# Supplementary Note: Side-Chain Replacements in a Nanobody Against a PEP-CTERM Protein-Sorting Domain-Containing Protein

The target is a bacterial PEP-CTERM protein-sorting domain-containing protein, and the binder is a nanobody. Residues are numbered sequentially along each chain shown.

Target sequence: MAGATTSAAAGVIPYGAGGTYNAASYSFTAAATGNLVAYIVGGFGAGFENELGMLVNGVDRGVYGLNNHGSAMGASIDFGVVNAGDTLVFVLNNLSLGKKAYSDASLNAAYDDPGNTLGGNHIYSTTYDGLNPAFTGVPGGVYVAFEDLPFPGADFNYDDESFVFSNTRVTSAVPEPSTWAMMLIGFAGIAFVTRRNGQRVASAA

Starting binder sequence: QVQLVESGGGLVQAGGSLRLSCAASGFTVRDKSMYWYRQAPGKEREWVAAIIKNSDYTEYADSVKGRFTISRDNAKNTVYLQMNSLKPEDTAVYYCYVYDGGRYWGQGTQVTVSA

A model of the two together, with the target as the first chain:
């Protein structure tokens, strides 16, 4: 029985820690054998033009759509049949930058600027109950929002393009502060302050 | 009806320059992000450059950065690609692209760069 919970800001739409890199890791699987449908629910006014795609078991499905500059709230795309348990990776094809960001943080090194040390997580995700009246006509599912700016220079709002996915199970984990981290940070906290000239400040627009 | 027509391609020696034009009709080029793509024989179509709607913001593929410049002339409703310091690997059919309720491509213009 697989059970995973997000800890901080779970269930909040939009991302509740705006301005701060989202250290959560996410993985997605198909909940059942059947069609998988995505609905666009935000990003219509974002500066970059983007389209949504999907990898299934690492293979690009070849279907892209839900252009954020040309889609209405709740517009949908059908990614076709997936099998229960298939691994899903969502793809933001950033037409303005000519490169792709992935829901799998490990795939985003080429999207981000050289020297990025924050990590590669370009998404926020939580479950969606289907009840937000602003998401007109969009059923419950898994909410995914992207940060479309390359790291470390992003504003970390995770609101640039957002979608709800049917037939999807999300598993997420947030690194927790630990006693070992607090004790190491007692000494390494000075290192964070002294190494700040090697890290980009997340206030870039 | 959205239509894109590319022109300005041709044969040029390595190190040379060409300017491609993309004449647009059915929409205003200022109001849309506009893109150049290219496709070499036997390869996938690849993104080359973008100019963002309602702005002068531009982006380029790493392989052309510093050599190519995308621009637009709103009065002529035309997008340009200035290609300098051309290399044989720039040989391709060049396409103008826009999204305007659907995906629209021009017919393409051939650029051939000889050694």

Nothing here was measured in a laboratory: the structures are computed models, and each effect was called from a structure prediction model's own rating of the interface.

## Arginine in place of Lys53

The first step put arginine in place of Lys53, in the binder's CDR2. The predicted effect was strongly negative, and the starting design remained the incumbent. Lys53 had packed against the target's His69. With arginine, the model could not settle on a trustworthy placement of the binder, so no new contacts can be described. Both side chains are long and positively charged, and the old contact does not explain so large a loss.

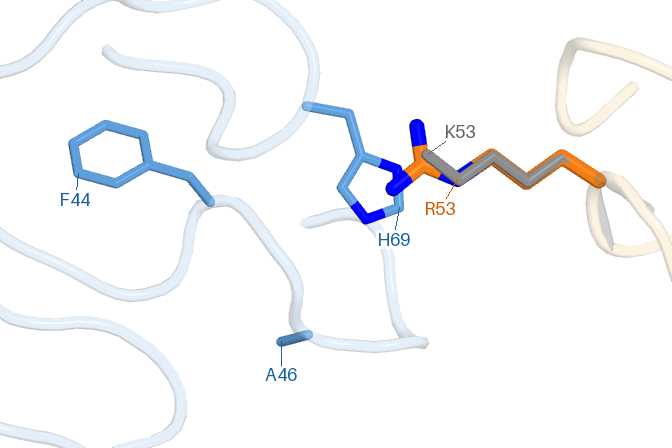
Arginine in place of Lys53, laid onto the earlier pose, with the old side chain in gray, the new one in orange and the target's Phe44, Ala46 and His69 in blue. Only one of the repeated predictions is pictured each time, with dashes for its possible hydrogen bonds; the text counts only contacts that most of the models share.

## Arginine in place of Ser33

This step replaced Ser33, in CDR1, with arginine. A large predicted loss followed, and the incumbent was kept. Ser33 was small and came only marginally near the target's Glu49. Arginine carries a charge opposite to that of Glu49, yet no reliable pose emerged in which the two could pair. The likeliest reason is size: a long side chain may not have fitted where a very small one had been.

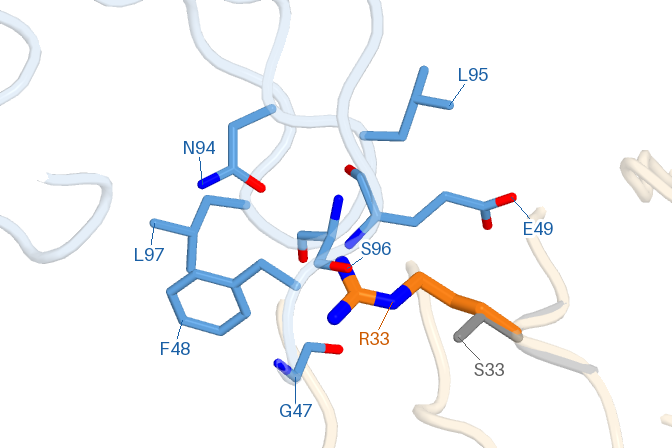
Arginine in place of Ser33, laid onto the earlier pose, near the target's Phe48, Glu49 and Leu95.

## Methionine in place of Ala50

Here methionine took the place of Ala50, at the start of CDR2. The predicted effect was again heavily negative, and the incumbent did not change. Ala50 had rested against the target's Ser96, a small polar residue in a loop. The variant gave no dependable pose. Methionine is much longer than alanine, and that added bulk may have been too much for a close contact with Ser96.

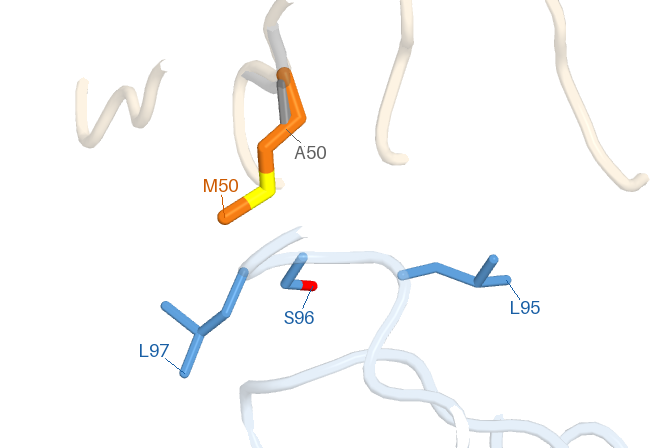
Methionine in place of Ala50, laid onto the earlier pose, beside the target's Leu95, Ser96 and Leu97.

## Phenylalanine in place of Tyr57

Phenylalanine replaced Tyr57, in CDR2, a change that removes only a hydroxyl group. The step brought a large predicted loss, so the incumbent stood. Tyr57 had packed against the target's Phe48, and phenylalanine keeps the aromatic ring suited to that contact. Even so, the model lost its confident placement. No hydrogen bond from Tyr57 to the target had been seen, so the contacts leave this result unexplained.

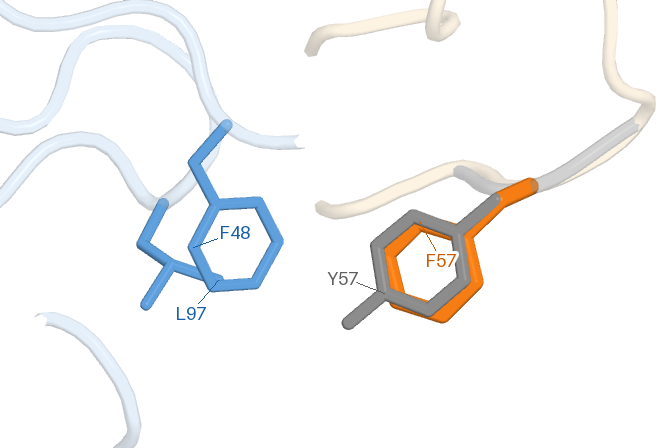
Phenylalanine in place of Tyr57, laid onto the earlier pose, with the target's Phe48 and Leu97.

## Histidine in place of Ala50

Position 50 was revisited, this time with histidine in place of Ala50. The predicted loss was large once more, and the incumbent was retained. As with methionine, the contact between Ala50 and the target's Ser96 gave way to an unresolved pose. Histidine is polar and methionine is not, but both are considerably larger than alanine, which makes size the simpler inference for the two results together.

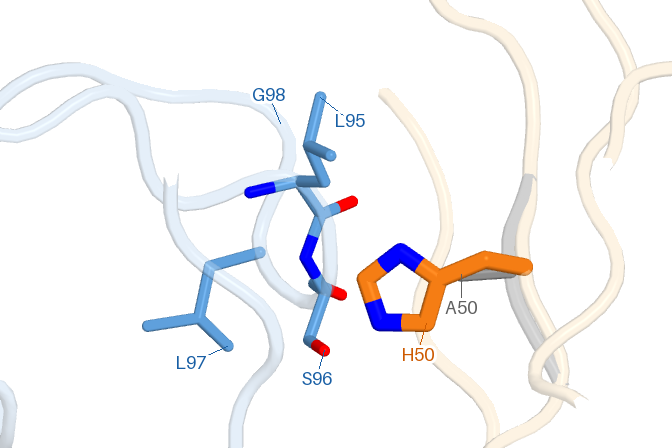
Histidine in place of Ala50, laid onto the earlier pose, near the target's Leu95, Ser96 and Leu97.

## Tryptophan in place of Glu59

Tryptophan was placed at Glu59, toward the end of CDR2. The model rated the result far below the incumbent, which therefore stayed. Glu59 had packed on the target's Leu97, an odd pairing of a charged side chain with a greasy one. Tryptophan removes the charge, but the interface could not be modelled with confidence. It is also the largest natural side chain, and its bulk may have been the difficulty.

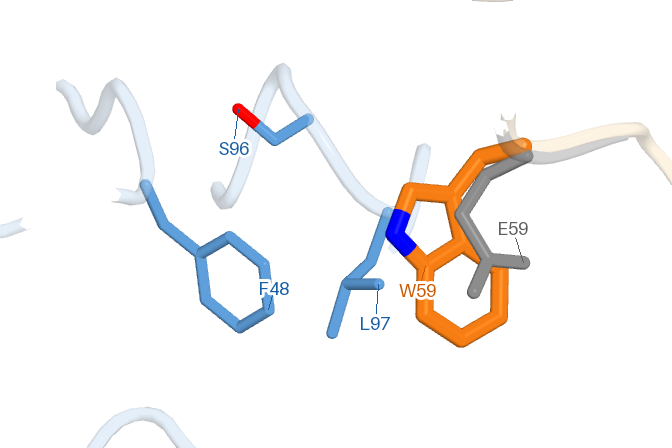
Tryptophan in place of Glu59, laid onto the earlier pose, with the target's Phe48, Ser96 and Leu97.

## Phenylalanine in place of Glu59

The same position then received phenylalanine in place of Glu59. This time there was a predicted gain, and the variant became the new incumbent. Phe59 kept the contact with the target's Leu97 and added one with Phe48. A nonpolar aromatic ring suits these two hydrophobic neighbors better than a negative charge does, which probably accounts for the gain. Phenylalanine is also smaller than the tryptophan that had failed here.

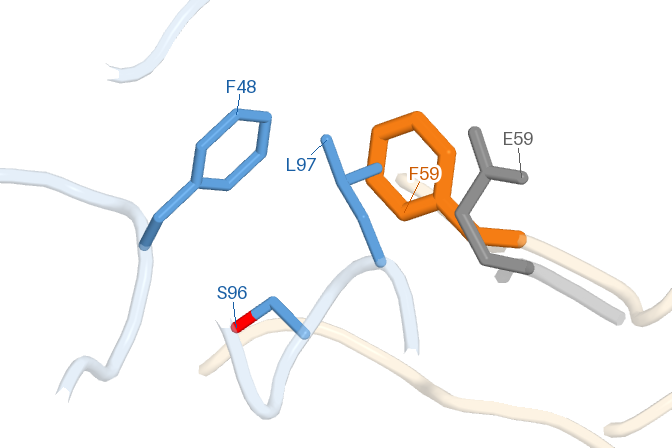
Phenylalanine in place of Glu59, beside the target's Phe48, Ser96 and Leu97.

## Arginine in place of Lys53, with Phe59 present

Arginine in place of Lys53 was tried again, now in the incumbent carrying Phe59. The predicted effect was positive, and the replacement was carried forward. Arg53 still packed on the target's His69 and now formed a hydrogen bond with it as well, a plausible source of the gain. The identical change had failed while Glu59 was present, so its value depended on the surrounding design. The contacts do not show why.

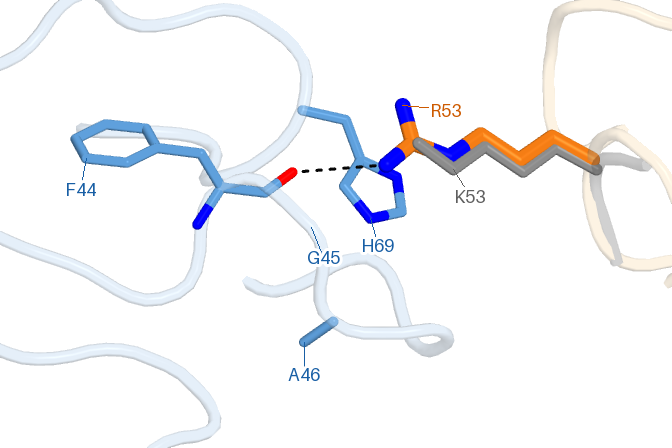
Arginine in place of Lys53 in the design carrying Phe59, with the target's Phe44, Ala46 and His69.

## Threonine in place of Arg53

Next, threonine replaced the newly installed Arg53. A severe predicted loss resulted, and the incumbent kept its arginine. Arg53 had both packed on the target's His69 and hydrogen-bonded to it; with threonine, no credible pose was obtained. Threonine is short and uncharged, so it probably could not stand in for a long side chain at this edge of the interface.

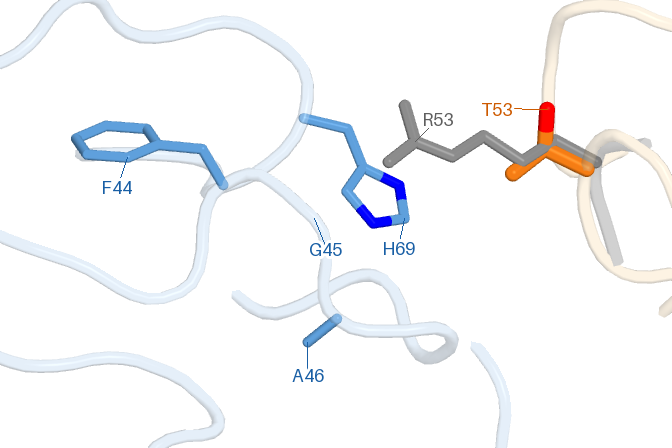
Threonine in place of Arg53, laid onto the earlier pose, near the target's Phe44, Ala46 and His69.

## Leucine in place of Ile52

Leucine replaced Ile52, in CDR2. It produced a predicted gain and joined the incumbent. Ile52 had packed on the target's Ser96; Leu52 kept that contact and also reached Phe48. The two side chains have the same atoms in a different branching pattern, so the benefit is best read as one of shape, with leucine placing its nonpolar surface against the aromatic Phe48.

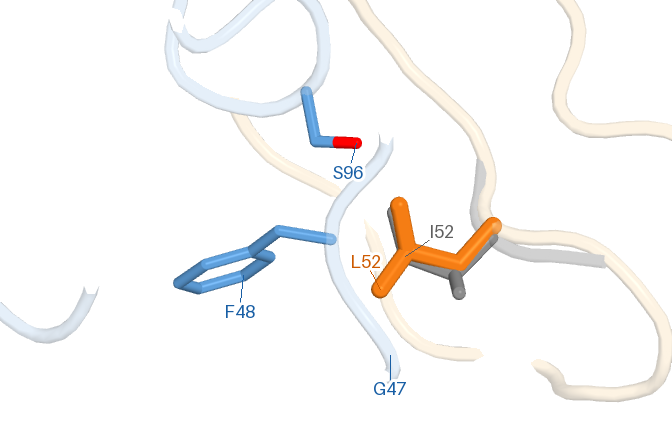
Leucine in place of Ile52, with the target's Gly47, Phe48 and Ser96.

## Glycine in place of Ser33

Position 33, in CDR1, came up again with glycine in place of Ser33. The predicted effect was positive, and glycine entered the incumbent. The local contact hardly changed, since both residues only just approached the target's Glu49. Elsewhere, Tyr35 lost a hydrogen bond to the target's Ser96, and Trp47 lost its packing on that residue. The listed contacts therefore do not explain the gain.

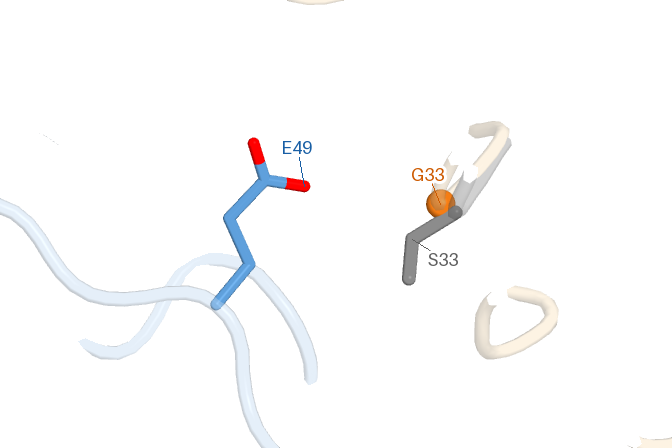
Glycine in place of Ser33, near the target's Glu49.

## Tryptophan in place of Arg103

In CDR3, tryptophan took the place of Arg103. This gave a large predicted loss, and the incumbent was unchanged. Arg103 had formed a salt bridge with the target's Glu51, which lies in a strand, and a hydrogen bond to the backbone of Tyr64. Tryptophan has no positive charge with which to answer Glu51, a likely reason that the confident pose disappeared.

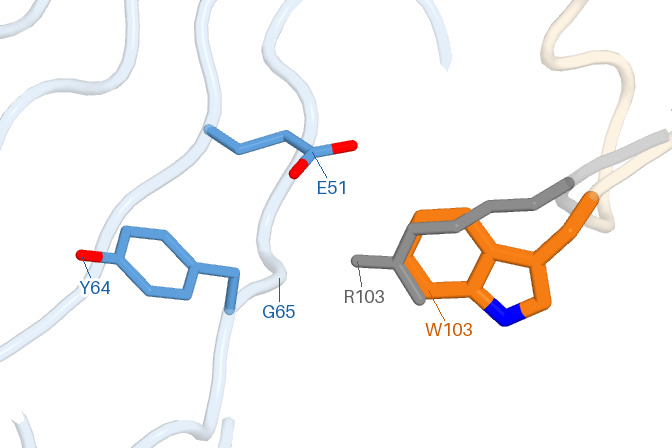
Tryptophan in place of Arg103, laid onto the earlier pose, with the target's Glu51, Tyr64 and Gly65.

## Leucine in place of Tyr35

Leucine was substituted for Tyr35, in CDR1. The model predicted a marked loss, and the incumbent held. Tyr35 had hydrogen-bonded to the target's Glu49 while packing on both Glu49 and Leu95. Leucine could in principle still pack on Leu95, but its side chain cannot form a hydrogen bond. That missing polar partner for Glu49 may be why no secure placement was found.

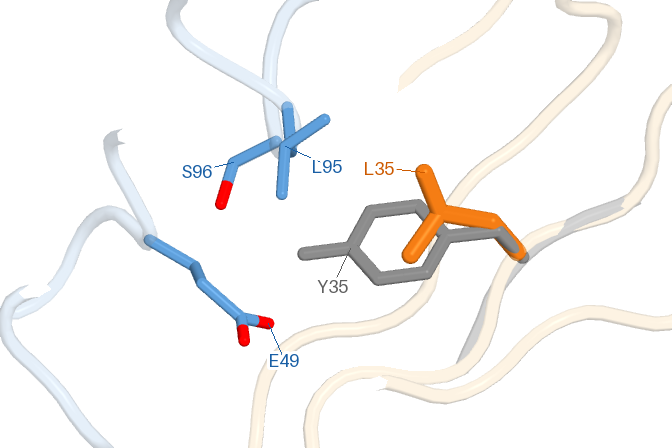
Leucine in place of Tyr35, laid onto the earlier pose, with the target's Glu49, Leu95 and Ser96.

## Arginine in place of Tyr35

Arginine was then tried in place of the same Tyr35. This too was a large predicted loss, and tyrosine remained in the incumbent. Here the new contacts could be seen: Arg35 made a salt bridge with the target's Glu49 and still packed on Leu95, while the binder's Trp47 regained packing on Ser96. On paper this looks favorable, so the contacts do not account for the loss. A matching charge was evidently not enough to replace tyrosine.

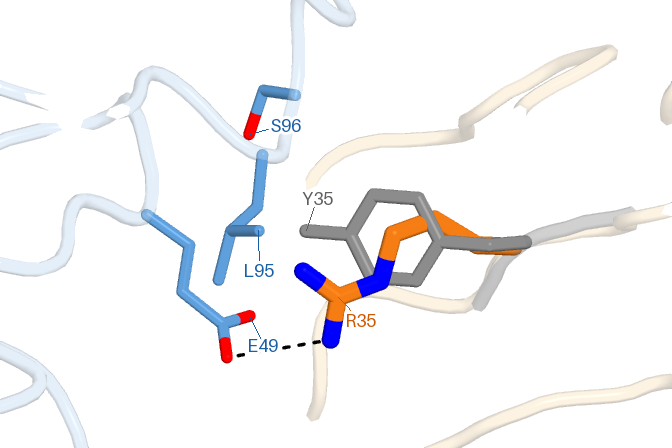
Arginine in place of Tyr35, with the target's Glu49, Leu95 and Ser96.

## Phenylalanine in place of Leu52

Phenylalanine replaced Leu52. The predicted effect was sharply negative, and leucine stayed in the incumbent. In the incumbent, Leu52 packed on the target's Phe48. Phe52 touched more of the target, packing on Gly47, Phe48 and Ser96, and Trp47 also gained packing on Ser96. However, Arg53 lost its hydrogen bond to the backbone of Phe44. The larger ring may have disturbed its neighbor, so that the extra packing came at a cost.

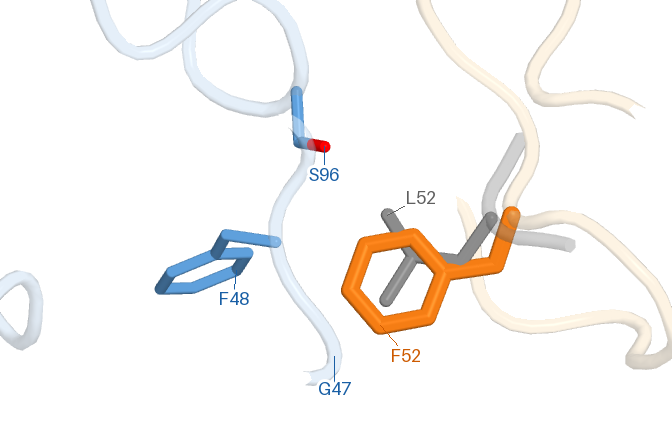
Phenylalanine in place of Leu52, with the target's Gly47, Phe48 and Ser96.

## Tyrosine in place of Gly33

Tyrosine was put in place of Gly33. A large predicted loss followed, and the incumbent kept glycine. Gly33 only just approached the target's Glu49, and the tyrosine variant yielded no pose worth trusting. Arginine had failed at this position too, while serine and glycine were both accommodated. The pattern suggests that there is little room here for a large side chain, whatever its charge.

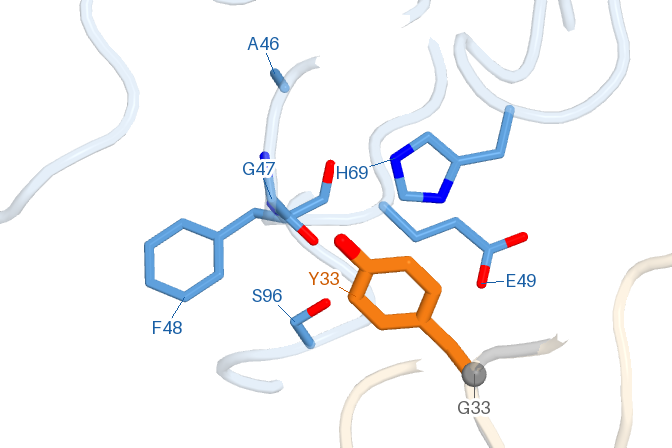
Tyrosine in place of Gly33, laid onto the earlier pose, near the target's Phe48, Glu49 and Ser96.

## Isoleucine in place of Tyr99

At the last step, isoleucine replaced Tyr99, in CDR3. The predicted loss was large, and the incumbent stood. Tyr99 had packed on the target's Asn67, whereas Ile99 held no steady contact and the whole binder shifted. Leu52 lost its packing on Phe48, and Arg53 lost its hydrogen bonds to His69 and to the backbone of Phe44. Isoleucine lacks tyrosine's aromatic ring and hydroxyl group, which may have helped to anchor the pose.

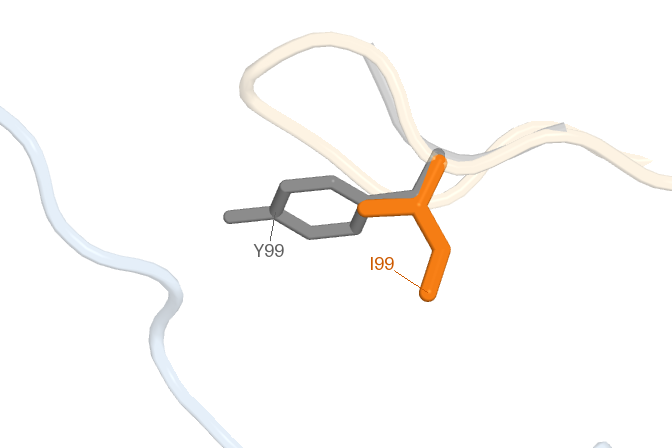
Isoleucine in place of Tyr99, with the old binder laid onto the new pose and no target residue close enough to be drawn.

## The resulting design

The overall best was the incumbent carrying Gly33, Leu52, Arg53 and Phe59. Its predicted improvement over the starting design was large, and its modelled interface was confident.

Final binder sequence: QVQLVESGGGLVQAGGSLRLSCAASGFTVRDKGMYWYRQAPGKEREWVAAILRNSDYTFYADSVKGRFTISRDNAKNTVYLQMNSLKPEDTAVYYCYVYDGGRYWGQGTQVTVSA

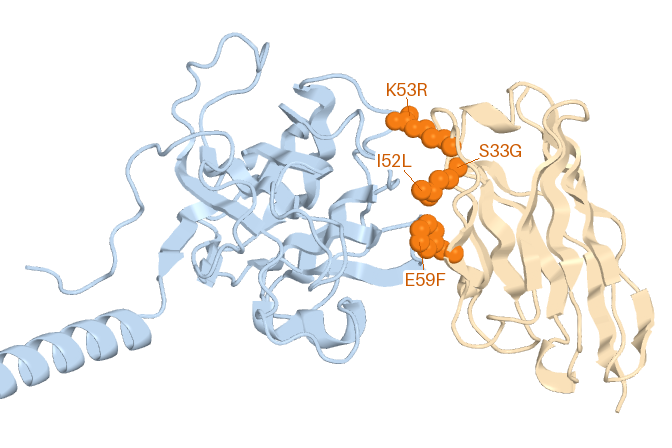
The whole final complex, with the target in pale blue, the binder in pale orange and the side chains that differ from the start as orange spheres.

## What this target wants from a binder

The predictions favor a nonpolar CDR2 surface against the target's Phe48 and Leu97. Phenylalanine suited position 59 and leucine suited position 52, while tryptophan at 59 and phenylalanine at 52 were too costly. More aromatic surface is not automatically better.

Polar contacts frame this patch. Arginine is favored at position 53, facing His69 and the backbone of Phe44, although it helped only once Phe59 was present. Arg103 should be kept for Glu51, and Tyr35 for Glu49 and Leu95; neither leucine nor arginine could replace that tyrosine. Tyr99, against Asn67, also appears important to the pose.

Small residues matter as well. Alanine is favored at position 50, beside Ser96, and glycine at position 33; larger side chains at either are best avoided. Trp47, which packs on Leu97 and Gly98 and hydrogen-bonds to the backbone of Leu95, was never varied, so its importance is inferred from contacts alone. Tyr57 was tested only in the starting design, where losing its hydroxyl was predicted to be harmful for reasons that remain unclear.